The target is an M23 family metallopeptidase from Alteromonadales.

Target sequence: MEQHSSRFSEPENSLYNLPFGVGESYELRQGNCTFHTHSVENKNEFAFDFIMDIGTPIHAARAGQVAAIEERFFDGNNKTSDFNYVAIAHEDGTFAFYIHITNSGVTVELGEFVEQGDVIAYSGDTGMESIPHLHFHVIELDDSCVENNVIGACSSIPISFKNASPNDKVLQQGVTYTAM

Starting binder sequence: RYRPRPRNPNDVVIGSHEPRPDGDLVLYRLSVLRRDGSVEILEVRVPRDAVATEPIEAGSVRLVPE

Predicted complex (target, then binder):
């Protein structure tokens, strides 16, 4: 546990806000260093699943450029390959992914620049077999996940959030976090 | 069907949307991260009845037959 937390930035030094509206609170169902869908083998080691109803506004955790959009799939489809998402490219070459977006739920356009806190999509449950949630993670490109100069299965990186209350360095499964 | 490949070996395709019909054409939308950190958005229109036997050159990207 202590060794794990040293890989995270202190919250006050984070470039990230929670990916939902100020004043809103959502329970973290699956956090960092779990053995289910967020395992090292699944490349989602540092991803976050925030429980929220379908249609919840999703806010950009960090400023960047909209780099990828998928919004054609429908909620309740129960096909893990068929999920909607938005990807934001950051100035340092990292990418944030906002996954399970509702059908036609993206509110920004490919190539658009967004500021931290801008609404970029509405949540859903596309591509999942469980309770509606937002899946959020950030990747850093490296040789192991770029194949023929196309992003493959890149590993997530540890993320702390500047505005989370409680202001935990490492967010804990089962805790409800409020965006401040 | 085509698979995107950046022409510059230092560029990376970061997004590739499902091709979309547009009349007699199919639209490919691509996002490319360049070496200088900029993201280029490309839209390539391919005839719907095209037989994918040769690559299509589209600026900083080639569409390679699958």

All structures and outcomes described here are model predictions, untested by experiment.

## Variant 1

With N10→P/S16→V, predicted affinity fell. Both binder positions lay in loops, where N10 had grazed target N149 and S16 had no consistent partner. The variant could not be placed reliably on the target. Proline restricts the backbone, which may have disturbed the neighbouring hydrogen bonds from binder P9 and D11 to N149.

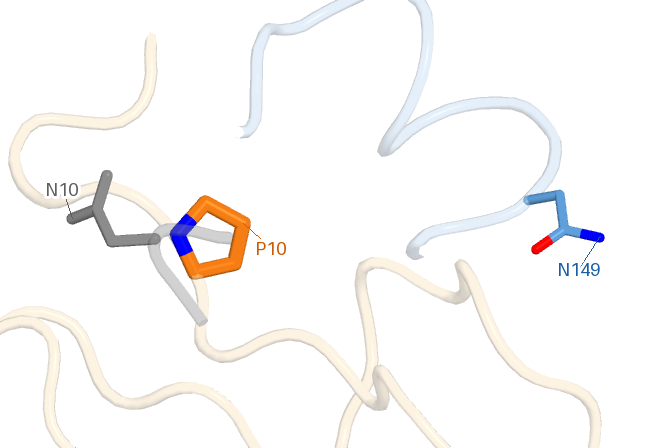
N10→P beside target N149, with the old side chain gray, the new one orange and the target blue. Each close-up shows one of several predicted models, with close polar atoms joined by dashes; some don't hold up in repeat predictions, and the text doesn't count them.

## Variant 2

N10→M/I41→L lowered predicted affinity sharply and left the binding geometry uncertain. On strand 5, binder I41 had rested against target L110 and G111. Leucine is equally hydrophobic but branches farther from the backbone, so it may have fitted less well, although M10 could also have been responsible.

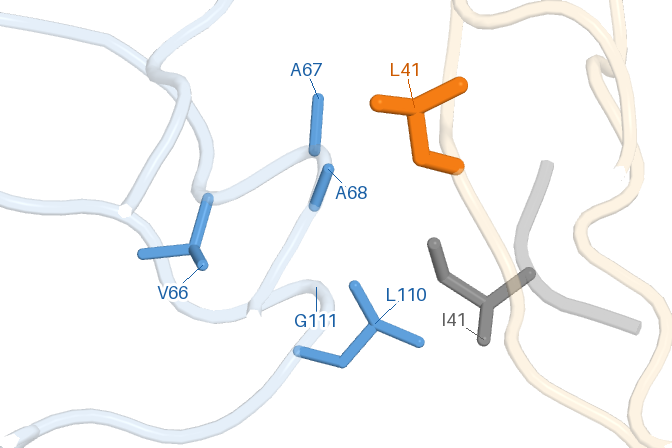
I41→L, overlaid on the earlier pose, with target V66, A67, A68, L110 and G111.

## Variant 3

The modelled interface deteriorated with P9→Y/V13→A, and no dependable placement emerged. Binder P9 had hydrogen-bonded through its backbone to target N149, while V13 on strand 2 had paired with the backbone of N149 and I151 and touched V150. Alanine favors strands less than valine, which might have loosened that pairing.

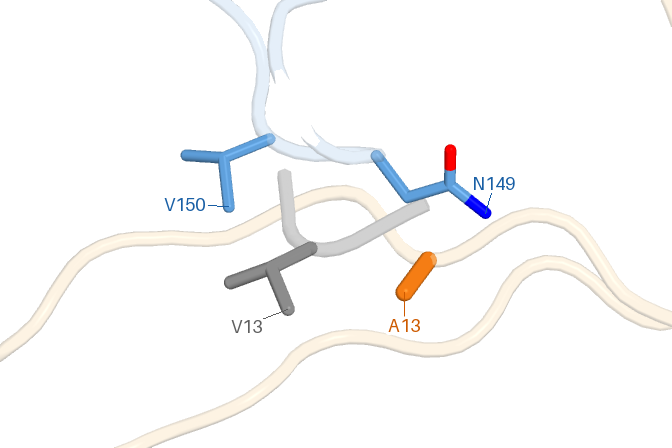
V13→A, overlaid on the earlier pose, with target N149 and V150.

## Variant 4

Predicted affinity rose with E18→Y/L25→D. In the binder's loop, Y18 lay against target R72, giving up glutamate's salt bridge, while position 25 on strand 4 had no lasting contact either way. The binder moved: V39 reached target A67, but P9 and D11 lost their bonds to N149, and V12 left V150. These contacts did not readily explain the gain. The variant became the incumbent.

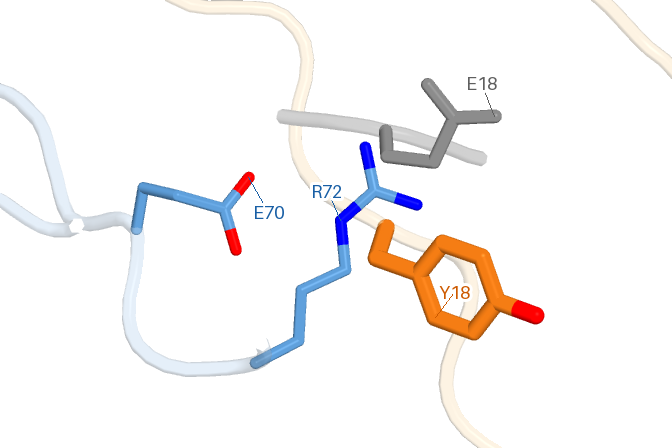
E18→Y with target E70 and R72.

## Variant 5

Y18→V/I41→D caused a steep fall in predicted affinity, with no trustworthy pose. Valine removed the binder's ring beside target R72, and aspartate put a charge where I41 had met target L110 and G111. Shielding a carboxylate from water against a nonpolar patch is costly, making D41 a plausible culprit.

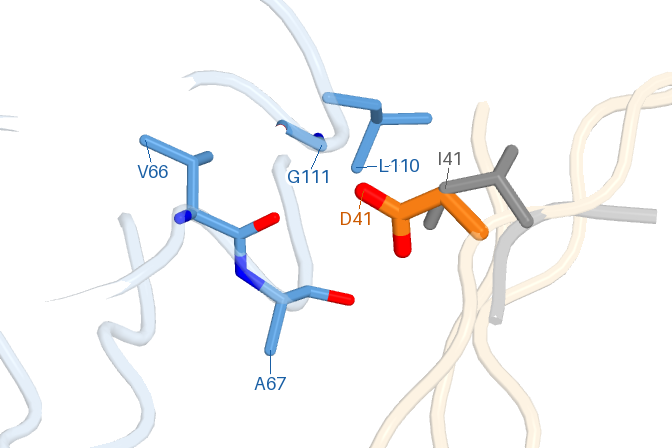
I41→D, overlaid on the earlier pose, with target V66, A67, L110 and G111.

## Variant 6

V12→I alone made the modelled interface deteriorate. This strand 2 residue of the binder exchanged target V146 for L141, C145 and V150, and binder L33 settled against L141 as the pose changed. The extra carbon may have nudged the strand out of position; touching more residues did not mean fitting better.

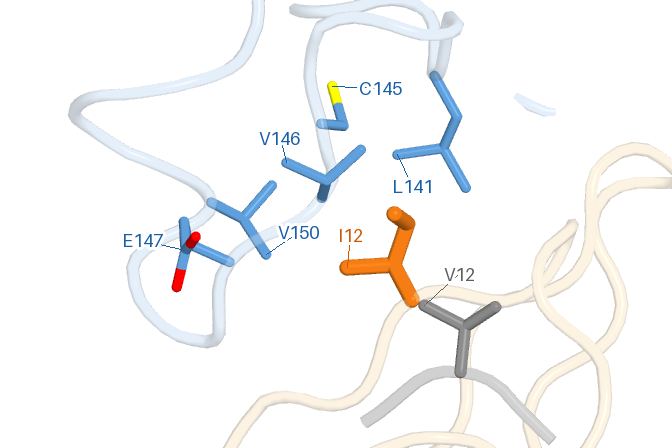
V12→I with target L141, C145, V146, E147 and V150.

## Variant 7

Predicted affinity was essentially unchanged by L33→Y/V39→I. On binder strand 4, Y33 pressed against target F95 and L141, which leucine had only brushed. On strand 5, I39 added target Q65 to its contact with A67. Binder P9 and D11 also regained their bonds to target N149. The larger side chains seemed tolerated, but the incumbent stayed.

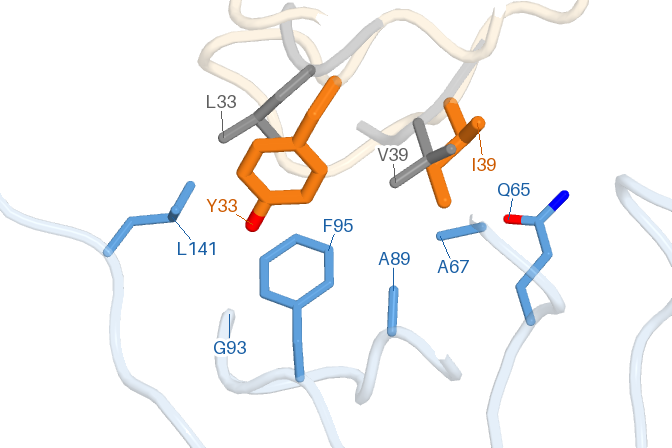
L33→Y/V39→I with target Q65, A67, A89, G93, F95 and L141.

## Variant 8

With V13→A/I41→V, the modelled interface deteriorated. Binder A13 made backbone hydrogen bonds with target N149 and I151, so alanine did not preclude strand pairing. However, V41 kept target L110 while losing G111, and binder V39 slipped off A67. Weaker packing along strand 5 may have outweighed the hydrogen bonds.

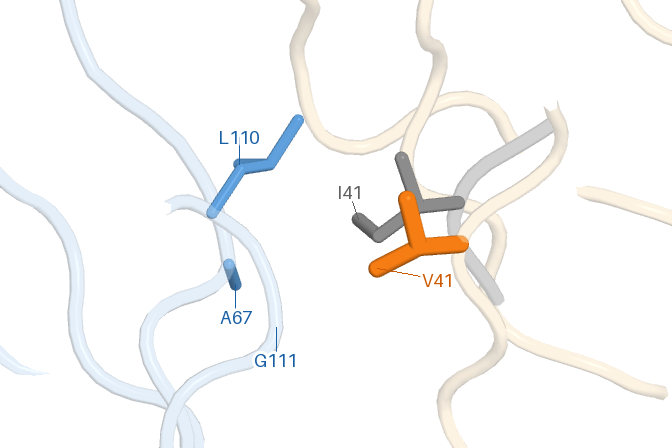
I41→V with target A67, L110 and G111.

## Variant 9

L33→M raised predicted affinity. The binder's methionine settled against target F95, which leucine had scarcely reached. In the adjusted pose, binder P9 and D11 again bonded to target N149 and V12 met V150, though V39 left A67. A flexible, unbranched side chain probably adapted better to this hydrophobic patch in this setting. M33 was carried forward.

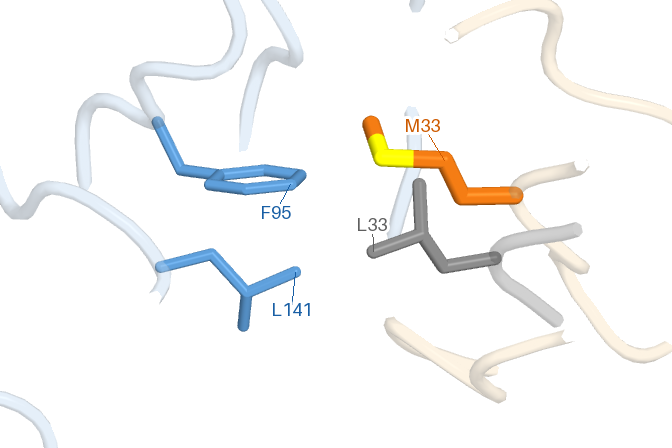
L33→M with target F95 and L141.

## Variant 10

The modelled interface improved with G15→P/Y18→E, giving a new incumbent. Binder Y18 had by then stretched along target I69 through R72, hydrogen-bonding with I69 and E71; glutamate traded that spread for the original salt bridge to R72. On strand 2, G15 had skimmed target A67 and A68, whereas P15 skimmed Y85.

The binder also resettled. V12 exchanged target V150 for L141 and C145, and V13 bonded to N149 as P9 and D11 let go. Either the charge pairing or a stiffer backbone could have helped.

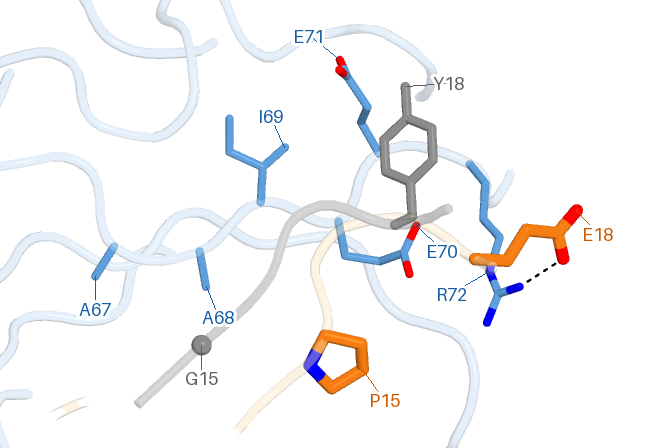
G15→P/Y18→E with target A67, A68, I69, E70, E71 and R72.

## Variant 11

Predicted affinity dropped heavily with V12→Y/M33→R, and the complex could not be modelled with confidence. In the incumbent, binder V12 lay among target L141, C145, V146 and I151, and M33 against F95, L141 and I151. A bulky ring and a positive charge probably suited this shared, largely nonpolar surface poorly, though their effects were not separated.

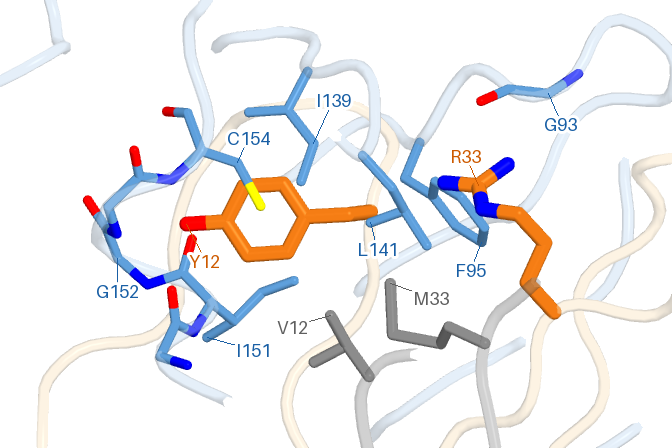
V12→Y/M33→R, overlaid on the earlier pose, with nearby target residues including F95, L141 and I151.

## Variant 12

V12→N was enough to make predicted affinity plunge, leaving no reliable binding mode. Asparagine is close to valine in size, but its amide needs hydrogen-bond partners that the side chains of target L141, V146 and I151 cannot supply. Together with the isoleucine result, this suggested that binder position 12 needed both nonpolar chemistry and a compact shape.

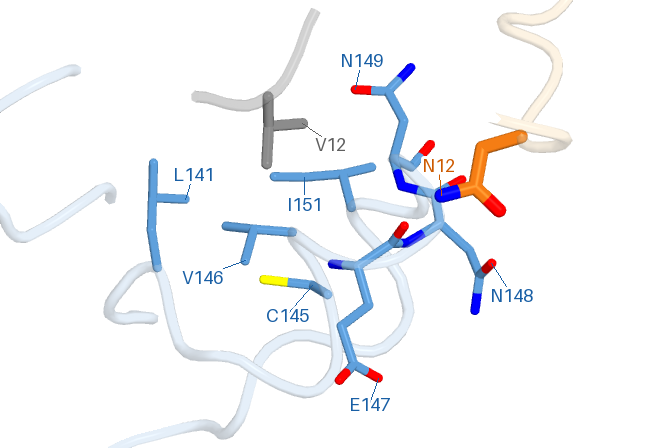
V12→N, overlaid on the earlier pose, with nearby target residues including L141, C145, V146 and I151.

## Variant 13

I14→L/R29→I/M33→L raised predicted affinity, and all three edits entered the incumbent. On binder strand 2, L14 kept target A68 and I151 and additionally reached F97. On strand 4, I29 drew back from target L110, where arginine had rested, and L33 kept F95 but lost L141 and I151. Leucine's reach to F97 was an attractive explanation, but it was never tested alone.

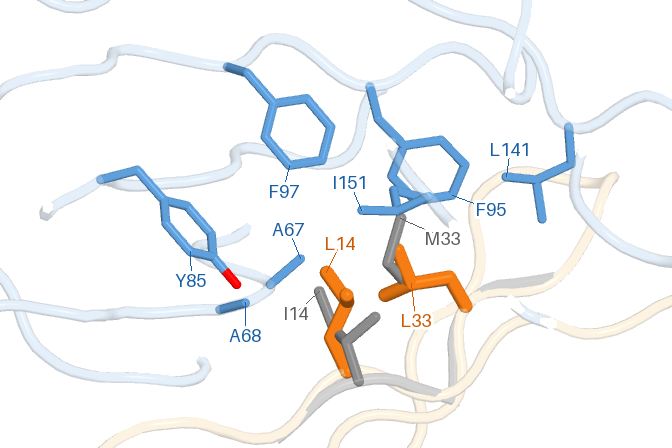
I14→L/M33→L with target A67, A68, Y85, F95, F97, L141 and I151.

## Variant 14

The modelled interface deteriorated badly with L14→Y/E18→R. Binder Y14 kept target F97 and met V150, but lost A68 and I151. R18 gave up the salt bridge to target R72 for one to D82, with hydrogen bonds to E70, R72 and S81. Binder P4, R5 and P6 all lost target N149. The new polar contacts apparently could not offset an oversized ring, the reversed charge, or both.

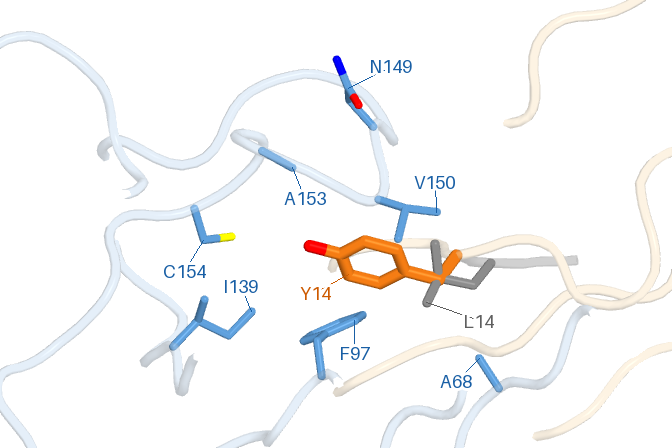
L14→Y with nearby target residues including A68, F97 and V150.

## Variant 15

G37→E/I41→L brought a large fall in predicted affinity. On binder strand 5, G37 had only skirted target A89, H90, G93 and F95; glutamate now lay against E91, D92 and G93, where like charges probably repelled. L41 still met target L110, but leucine here had also accompanied the steep fall in variant 2, so it remained suspect.

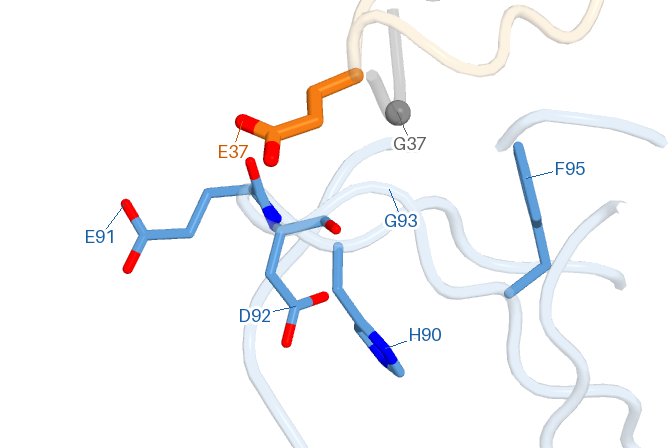
G37→E with target H90, E91, D92, G93 and F95.

## Variant 16

Predicted affinity fell steeply with P9→K/L33→I. Binder K9 grazed target V146 as proline had, and I33 still met F95, while binder R35 lost its packing against target D142. These small differences did not account for so large a drop. Lost loop rigidity or isoleucine's branching near the backbone might have mattered.

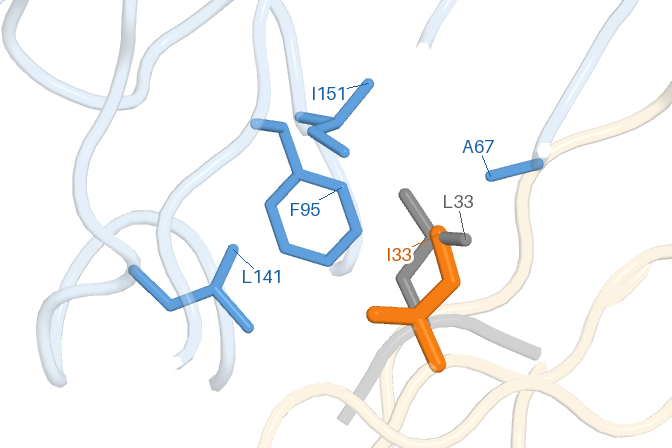
L33→I with target A67, F95, L141 and I151.

## Variant 17

P15→V left the modelled interface about as good as before, and the incumbent kept P15. Both binder residues only brushed target I69 and Y85, suggesting that this peripheral position did not specifically need proline.

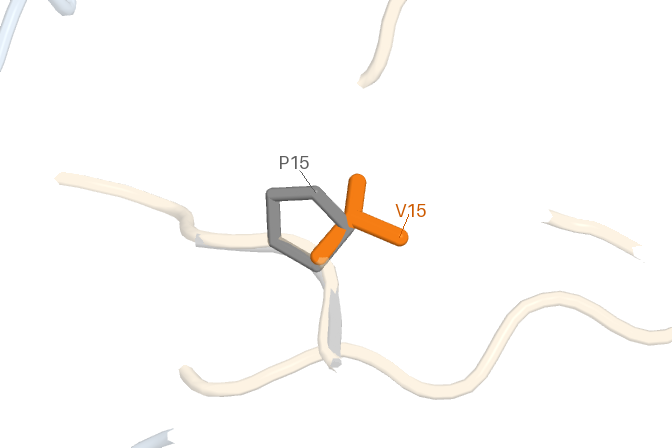
P15→V, with no target residue near enough to be drawn.

## What the predictions favor

Variant 13 was the best design overall, with a confidently modelled interface and much higher predicted affinity than the start. It carried I14→L/G15→P/L25→D/R29→I, while positions 18 and 33 had returned to their original residues.

Final binder sequence: RYRPRPRNPNDVVLPSHEPRPDGDDVLYILSVLRRDGSVEILEVRVPRDAVATEPIEAGSVRLVPE

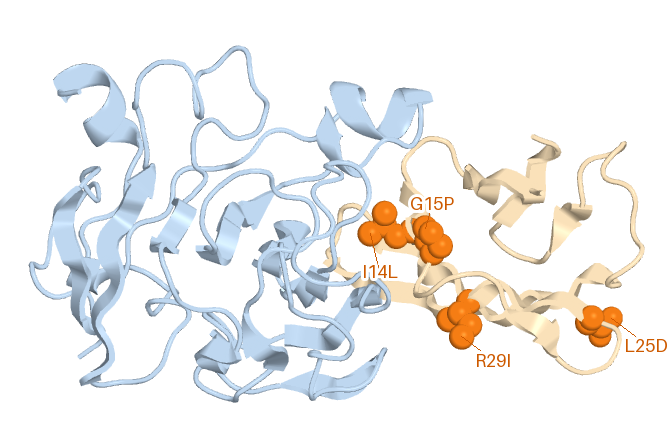
The whole final complex, with the target pale blue, the binder pale orange and side chains that differ from the start as orange spheres.

The predictions favored a hydrophobic centre of closely fitted side chains. Binder position 12 suited valine against target L141, V146 and I151, and position 14 suited leucine against A68, F97 and I151. At position 33, leucine or methionine covered target F95, with tyrosine apparently tolerated. Isoleucine was the safest choice at position 41, beside target L110.

Polar contacts framed this centre. The binder's backbone bonded to target N149 through P4 and V13, and to I69 through H17, while S16 and S31 bonded to the backbone of target I69 and A67. Binder E18 formed a salt bridge with target R72, as R35 did with D143.

The clearest things to avoid were asparagine and even slightly greater bulk at binder position 12. Less certainly, because the edits came in pairs, the predictions disfavored tyrosine at 14, arginine at 18, charge at 33 or 41, isoleucine at 33, and an acidic residue at 37 facing target E91 and D92.